The site on this target, an RNA polymerase sigma factor from Lachnospiraceae, posed a problem of mixed chemistry. Its helices carried many acidic side chains, which are costly to bury without a polar partner, alongside nonpolar patches and a few basic residues. The binder was a 120-residue nanobody. All structures and changes in binding described here were computed predictions, not experimental observations.

Target sequence: MAEEEKLLMRLKNRKRNAIDEAIEVYTPYLSTVLYNMLGNRLPKEDIEEILSDVFVTLWKNADTIDLEKGTLRAYLAAVARNFALKN

Starting nanobody: QVKLQQSGGGLVQPGGSLRLSCAASESSFRILKMGWYRQAPGNQRELVATISMFGSINYADSVKGRFTISRDNAKNTVYLQMNNLEPGDTAVYYCNLKRLLRTSDDDDYWGQGTQVTVSS

The two are predicted to dock like this:
Amino acid sequence: MAEEEKLLMRLKNRKRNAIDEAIEVYTPYLSTVLYNMLGNRLPKEDIEEILSDVFVTLWKNADTIDLEKGTLRAYLAAVARNFALKN
Amino acid sequence: QVKLQQSGGGLVQPGGSLRLSCAASESSFRILKMGWYRQAPGNQRELVATISMFGSINYADSVKGRFTISRDNAKNTVYLQMNNLEPGDTAVYYCNLKRLLRTSDDDDYWGQGTQVTVSS
Repeated sequence: MAEEEKLLMRLKNRKRNAIDEAIEVYTPYLSTVLYNMLGNRLPKEDIEEILSDVFVTLWKNADTIDLEKGTLRAYLAAVARNFALKN
Repeated sequence: QVKLQQSGGGLVQPGGSLRLSCAASESSFRILKMGWYRQAPGNQRELVATISMFGSINYADSVKGRFTISRDNAKNTVYLQMNNLEPGDTAVYYCNLKRLLRTSDDDDYWGQGTQVTVSS
């Protein structure tokens, strides 16, 4: 069973440590995505706030995420890029 | 629904110290920015300190070097250590938990307030 499927299931079930695990797993990747888009334009603190918004979105919308249509990694990257474009 | 329970205020002499605590009732505390604000009579509520989910900290210029914000994620609690207190620090102190997402209609969560009085 894919690691992402297990993590998403735990997020849907509101397991206490699921969001902490998601932060640990995806922050290196999502930081790279955000710094590639914004690193010359925004300070580190602002980029960290955008990253926080990505994880808030994951927490609030976990029930709607469908891994038949793509990976959790791809979903989070898309959310991050959408937030970056609004800055 | 998040509840914020504050503790730790009181009356202290100039130069003294107090530690404020704010415990959150919900485990999503980890992903939200937290802070402390204060309001003296007749004044607007002003920022004292914030701490982000990654531990980035900001202080108001008036408290730098005297106040320290920290958080304990296991206890869902944020702290404000206040040293070398001055009469100008007298205010009601409010814990704040920011609800993120710019498009959200939800307000921030606020604690009930804790009085800090610095007087001879």

Residues were numbered sequentially along each chain, without an antibody scheme. At the start, binder R30 and K33 formed salt bridges with target D20 and E49, and binder S56 and N58 hydrogen-bonded to target E48 and E45. Binder I31, M53, F54, L100 and L101 supplied nonpolar contacts. Every swap was made in the binder, and each mutant was compared with the parent, the best design up to that point.

## Mutant 1

L101->Y left the modelled interface essentially unchanged, and the parent was kept. In CDR3, the leucine had rested against target D53 and V56, whereas the tyrosine lay against V56 and K60, apparently an even trade.

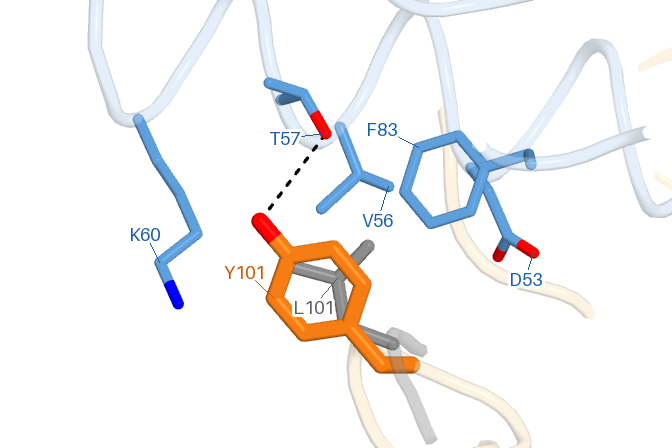
L101->Y is shown with target D53, V56, T57, K60 and F83, with the old side chain gray, the new one orange and target residues blue. Only one of the repeated predictions is pictured each time, with dashes for its possible hydrogen bonds; the text counts only contacts that most of the models share.

## Mutant 2

With R30->L + R102->L + T103->P, the modelled interface deteriorated. No reliable pose emerged. In CDR1, leucine could not replace the salt bridge from R30 to target D20, while in CDR3, R102 had only grazed target N87 and T103 had lacked a steady partner. No single swap could be blamed.

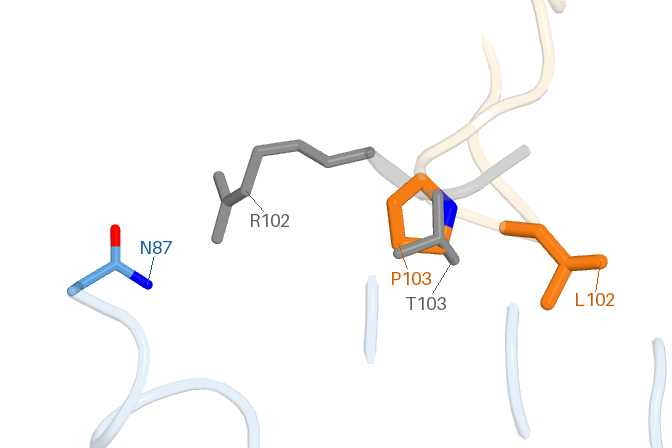
R102->L + T103->P is overlaid on the parent's pose near target N87.

## Mutant 3

I31->V + S56->Q + R102->L also made the modelled interface deteriorate, leaving the binder's placement uncertain. I31 in CDR1 had contacted target I19 and V56, and S56 in CDR2 had hydrogen-bonded to target E48. A shorter nonpolar group or a longer polar one may have fitted poorly, but neither was tested alone.

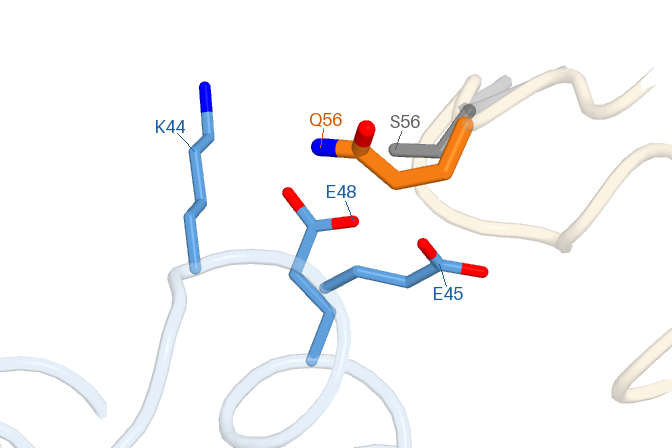
S56->Q is overlaid on the parent's pose beside target K44, E45 and E48.

## Mutant 4

The modelled interface held about level after R30->Y + L32->I + R102->Y, so the parent stayed. The binder adopted a different pose, in which Y30 met target E49 and S52, away from the arginine's partners D20 and I23. Binder residue 32 traded a faint contact with target V56 for one with I23, and Y102 had no steady partner. This said little about how the swaps suited the original pose.

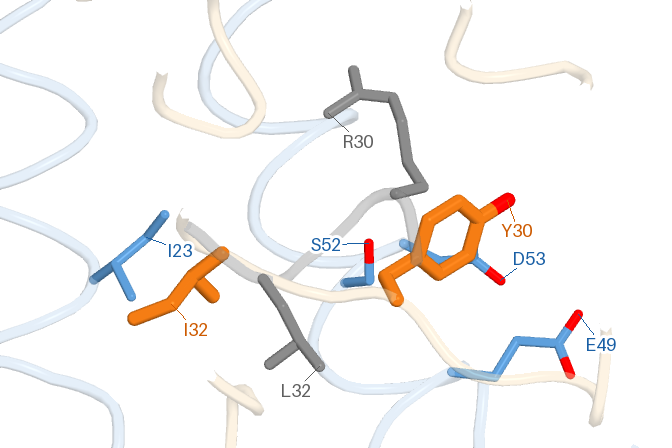
R30->Y + L32->I is shown with target I23, E49, S52 and D53, with the old binder laid onto the new pose.

## Mutant 5

F54->L + R102->F caused the modelled interface to deteriorate, with no dependable pose. The F54 ring in CDR2 had covered target T27, E48 and L51. Leucine might have covered less, although the second swap confounded that reading.

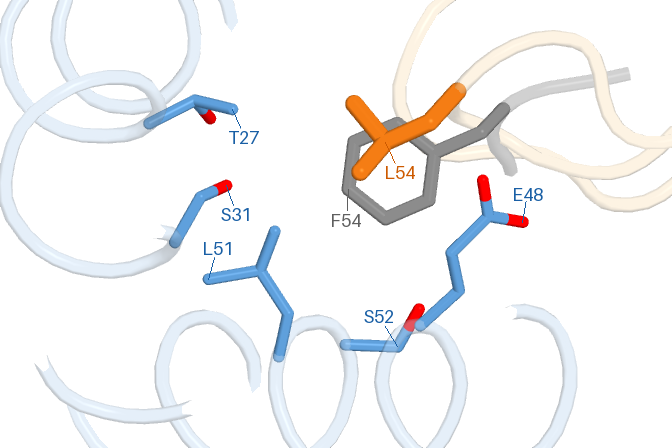
F54->L is shown with target T27, S31, E48, L51 and S52.

## Mutant 6

Deterioration of the modelled interface followed M53->N + S56->Y + L101->V. The binder could not be placed with confidence. The swaps made a nonpolar contact with target I23 and S52 polar, put a ring where serine had bonded to E48, and shortened the side chain against D53 and V56. Any of these could have contributed.

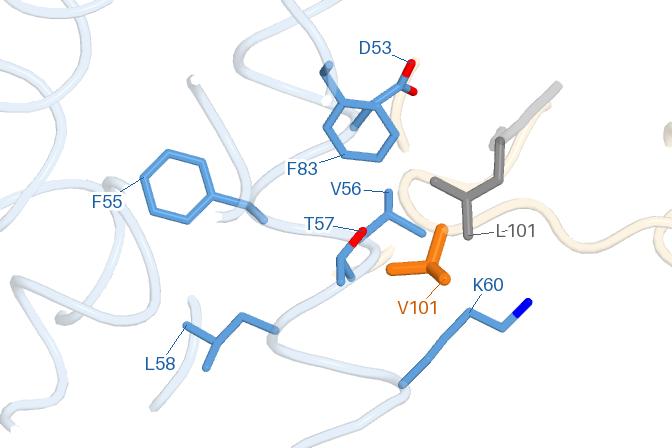
L101->V is overlaid on the parent's pose near target D53, V56, T57 and K60.

## Mutant 7

For M53->L + L101->H, the modelled interface again deteriorated, and the pose was unresolved. Branched leucine may have fitted target I23 and S52 less well than flexible methionine, or histidine may have been too polar beside target V56.

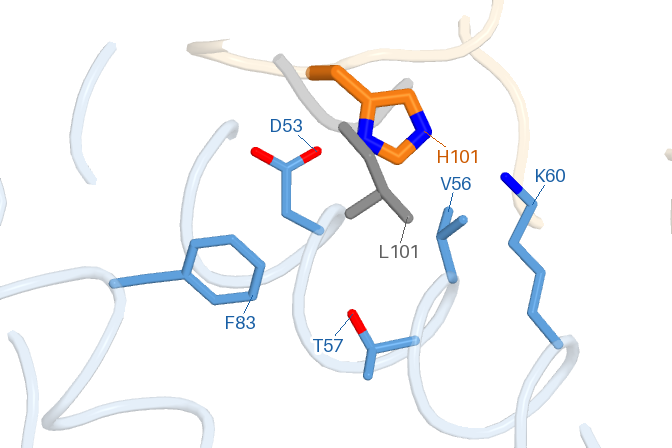
L101->H is shown with target D53, V56, T57, K60 and F83.

## Mutant 8

L101->Y + R102->L deteriorated the modelled interface and gave no trustworthy pose. Because L101->Y alone had been neutral, R102->L was implicated, at least in this combination. The arginine's marginal contact with target N87 did not explain the loss.

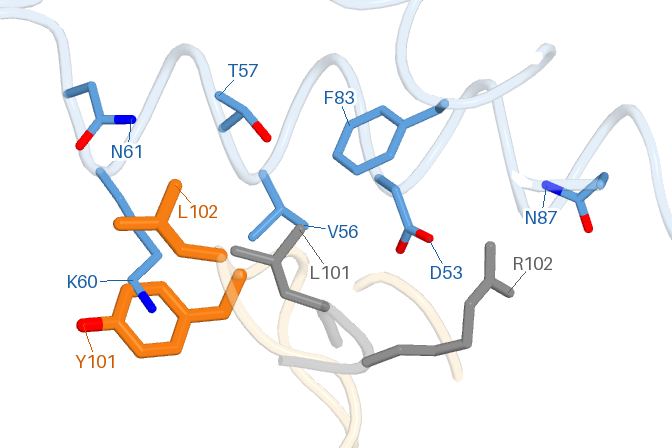
L101->Y + R102->L is overlaid on the parent's pose near target D53, V56, K60 and N87.

## Mutant 9

With S28->D + S56->T, the modelled interface improved greatly, and this mutant became the parent. Both positions kept their partners: D28 in CDR1 lay against target W59, and T56 hydrogen-bonded to target E48. The gains appeared elsewhere, as binder framework residues N73 (through a backbone bond) and N76 hydrogen-bonded to target R16, and binder L100 reached target D53. The binder seemed to have settled differently, but the credit could not be divided between the swaps.

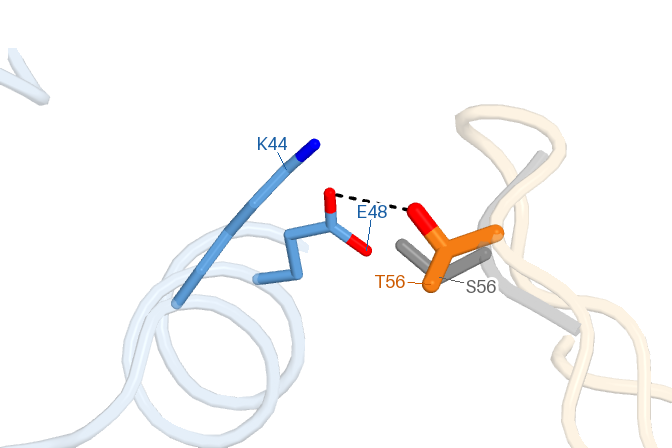
S56->T is shown with target K44 and E48.

## Mutant 10

M53->V + R102->N made the modelled interface deteriorate sharply, and no credible pose remained. In the new parent, binder R102 was extensively engaged, with salt bridges to target D46 and E49, contact with I50, a backbone hydrogen bond to D53 and a hydrogen bond to N87. Asparagine lacked that reach and charge. Valine was also shorter than M53, which had touched target I23, S52 and F55.

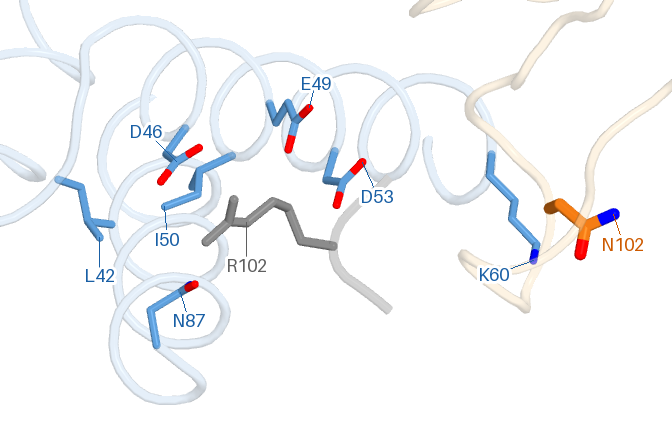
R102->N is overlaid on the parent's pose near target D46, E49, I50, D53 and N87.

## Mutant 11

The modelled interface deteriorated markedly with K33->N + F54->Y. In CDR1, a salt bridge to target E49 gave way to a hydrogen bond with target S52. Y54 hydrogen-bonded to target T27 and kept L51, but lost the contact with E48. The new neutral bonds apparently did not repay these losses.

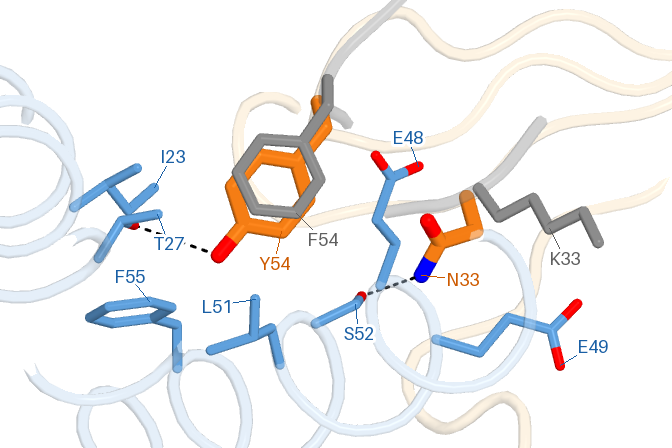
K33->N + F54->Y is shown with target T27, E48, E49, L51 and S52.

## Mutant 12

L100->A alone produced a large deterioration in the modelled interface. The CDR3 leucine had covered target D53 and V56, whereas alanine only brushed D53. Binder R102 also lost its D46 salt bridge and its packing against E49, while gaining target F83. Bulk at position 100 therefore seemed to help position the loop.

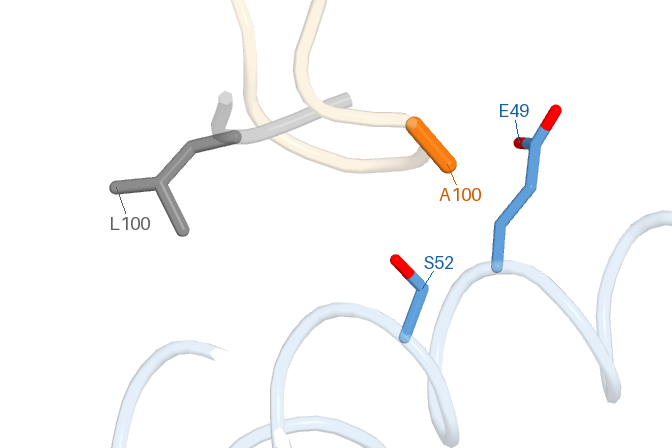
L100->A is shown with target E49 and S52, with the old binder laid onto the new pose.

## Mutant 13

After R102->D + T103->F, the modelled interface deteriorated severely, with no reliable placement. Aspartate put a negative charge where arginine had paired with target D46 and E49, making repulsion plausible. The ring replacing T103, which had skimmed target D53 and F83, could also have interfered.

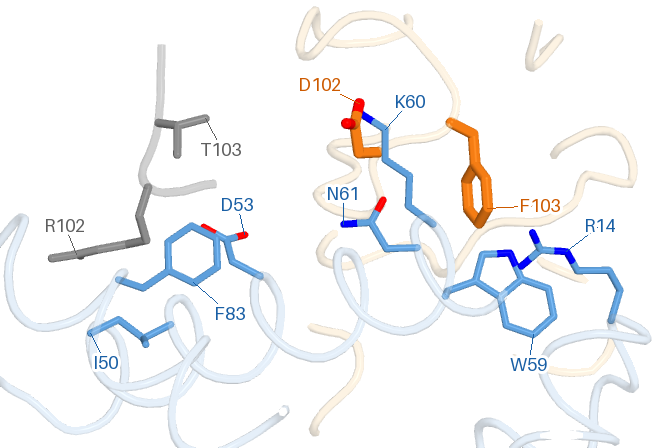
R102->D + T103->F is overlaid on the parent's pose near target I50, D53, K60 and F83.

## Mutant 14

S27->H was enough to deteriorate the modelled interface substantially. This CDR1 serine had only lightly touched target R16 and W59, and histidine found no steady partner. Binder R30 lost target I23, N76 lost its bond to target R16, and R99 approached the like-charged target K60. The larger residue may have disturbed the seating of the loop.

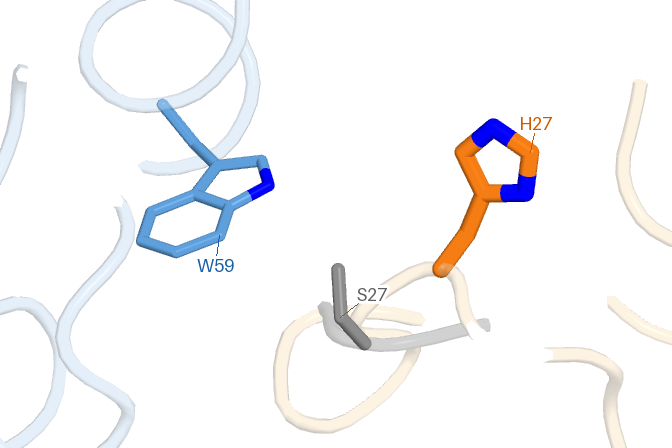
S27->H is shown with target W59.

## Mutant 15

S52->N + K98->R + L100->I improved the modelled interface, and all three swaps were carried forward. In CDR2, binder S52 had scarcely reached target E48, but the longer asparagine hydrogen-bonded to it, and binder T56 gained contact with target E45. I100 retained target D53 and V56, while position 98 had no steady target contact before or after.

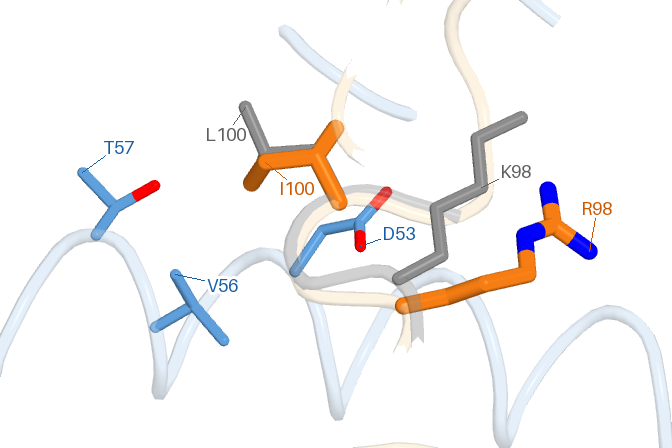
K98->R + L100->I is shown with target D53, V56 and T57.

## Mutant 16

Under the reversal N52->S, the modelled interface deteriorated steeply. The hydrogen bond to target E48 vanished, as did the contact of binder T56 with target E45. Binder I31 lost both target F55 and its backbone bond to target S52. This single swap isolated the value of N52 in this parent, where its amide probably steadied neighbouring contacts.

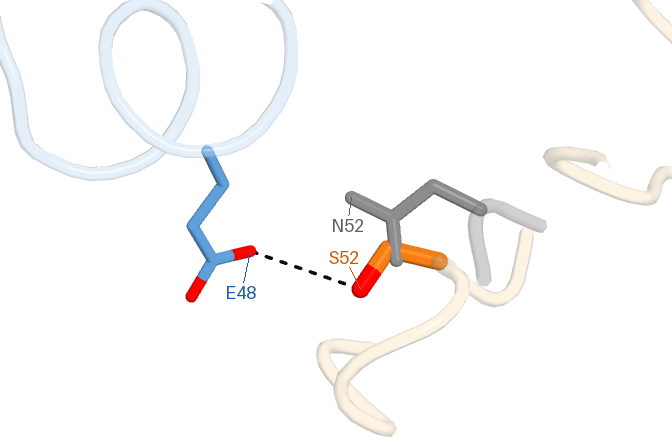
N52->S is shown with target E48.

## Mutant 17

S27->E + L101->K led to a pronounced deterioration of the modelled interface. E27 made only glancing contacts with target R14, R16 and W59. L101 had lain against target E49 with a backbone bond to D53, whereas lysine merely grazed D53 and formed no salt bridge. Binder R102 lost its D46 bridge, and R30 lost target I23, as it had with S27->H. Both loops appeared disturbed.

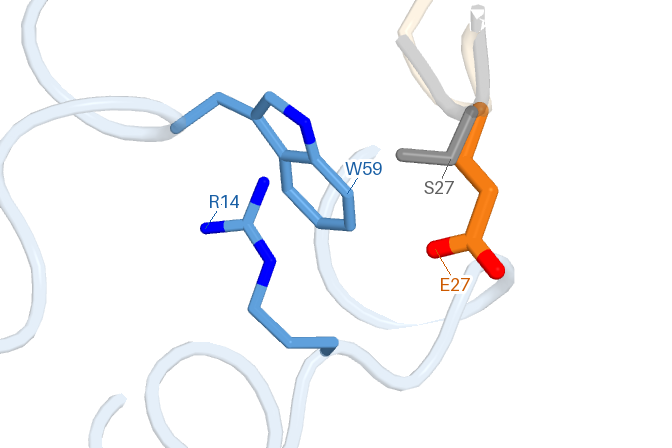
S27->E is shown with target R14 and W59.

## Mutant 18

The modelled interface improved with I100->Y, which entered the parent. Tyrosine preserved the contacts with target D53 and V56, extended to K60 and hydrogen-bonded to T57. A broad ring with a polar tip seemed suited to this mixed surface, consistent with the earlier cost of alanine.

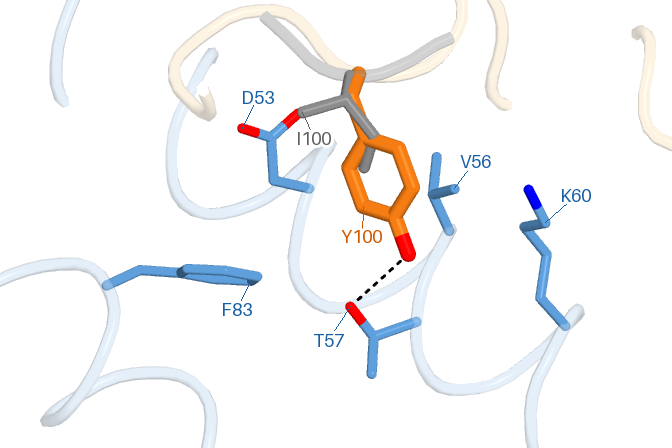
I100->Y is shown with target D53, V56, T57, K60 and F83.

## Mutant 19

R30->E + D107->A deteriorated the modelled interface considerably. Glutamate gained a salt bridge to target R16, but lost I23 and faced D20 with a like charge where arginine had paired with it. In CDR3, A107 lost the aspartate's faint contact with target K60, and binder Y100 lost its bond to target T57. Charge reversal was a likely cause, though it was not isolated.

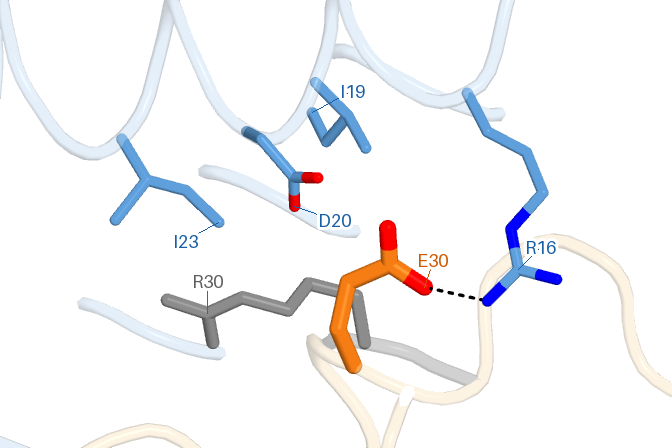
R30->E is shown with target R16, I19, D20 and I23.

## What the predictions favored

Mutant 18 was the best design overall, carrying S28->D + S52->N + S56->T + K98->R + L100->Y. Its modelled interface was confidently predicted and greatly improved over the start.

Final nanobody: QVKLQQSGGGLVQPGGSLRLSCAASESDFRILKMGWYRQAPGNQRELVATINMFGTINYADSVKGRFTISRDNAKNTVYLQMNNLEPGDTAVYYCNLRRYLRTSDDDDYWGQGTQVTVSS

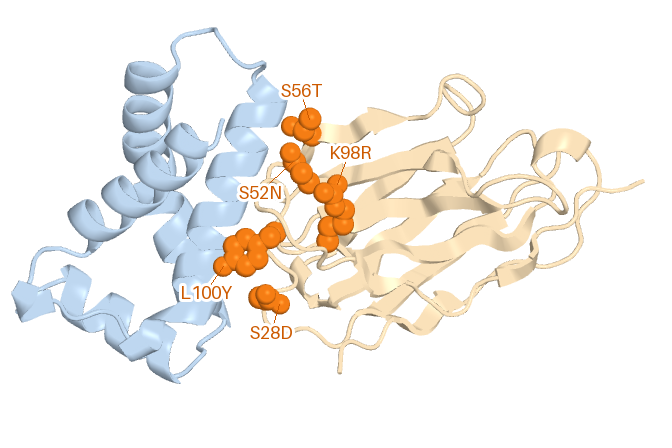
The final complex is shown with the target pale blue, the binder pale orange and side chains differing from the start as orange spheres.

The predictions favored long, positive binder side chains opposite the target's acids: R30 at D20, K33 at E45 and E49, and R102 at D46 and E49. Neutral hydrogen-bonding groups completed the polar contacts, with binder N52 and T56 at target E48, N58 at E45, and N73 and N76 at R16. Binder I31, M53 and F54 covered the largely nonpolar surface around target I23, L51, F55 and V56, with D28 against W59 and L101 against E49.

Single swaps gave the firmest guidance, favoring asparagine over serine at binder position 52, a bulky residue at 100 (tyrosine best among those tried), and small serine over histidine at 27. Combined swaps argued more tentatively against shortening 31, 53 or 54, removing the positive charge at 33 or 102, and placing an acid at 30 or 102, where it would face the target's own carboxylates.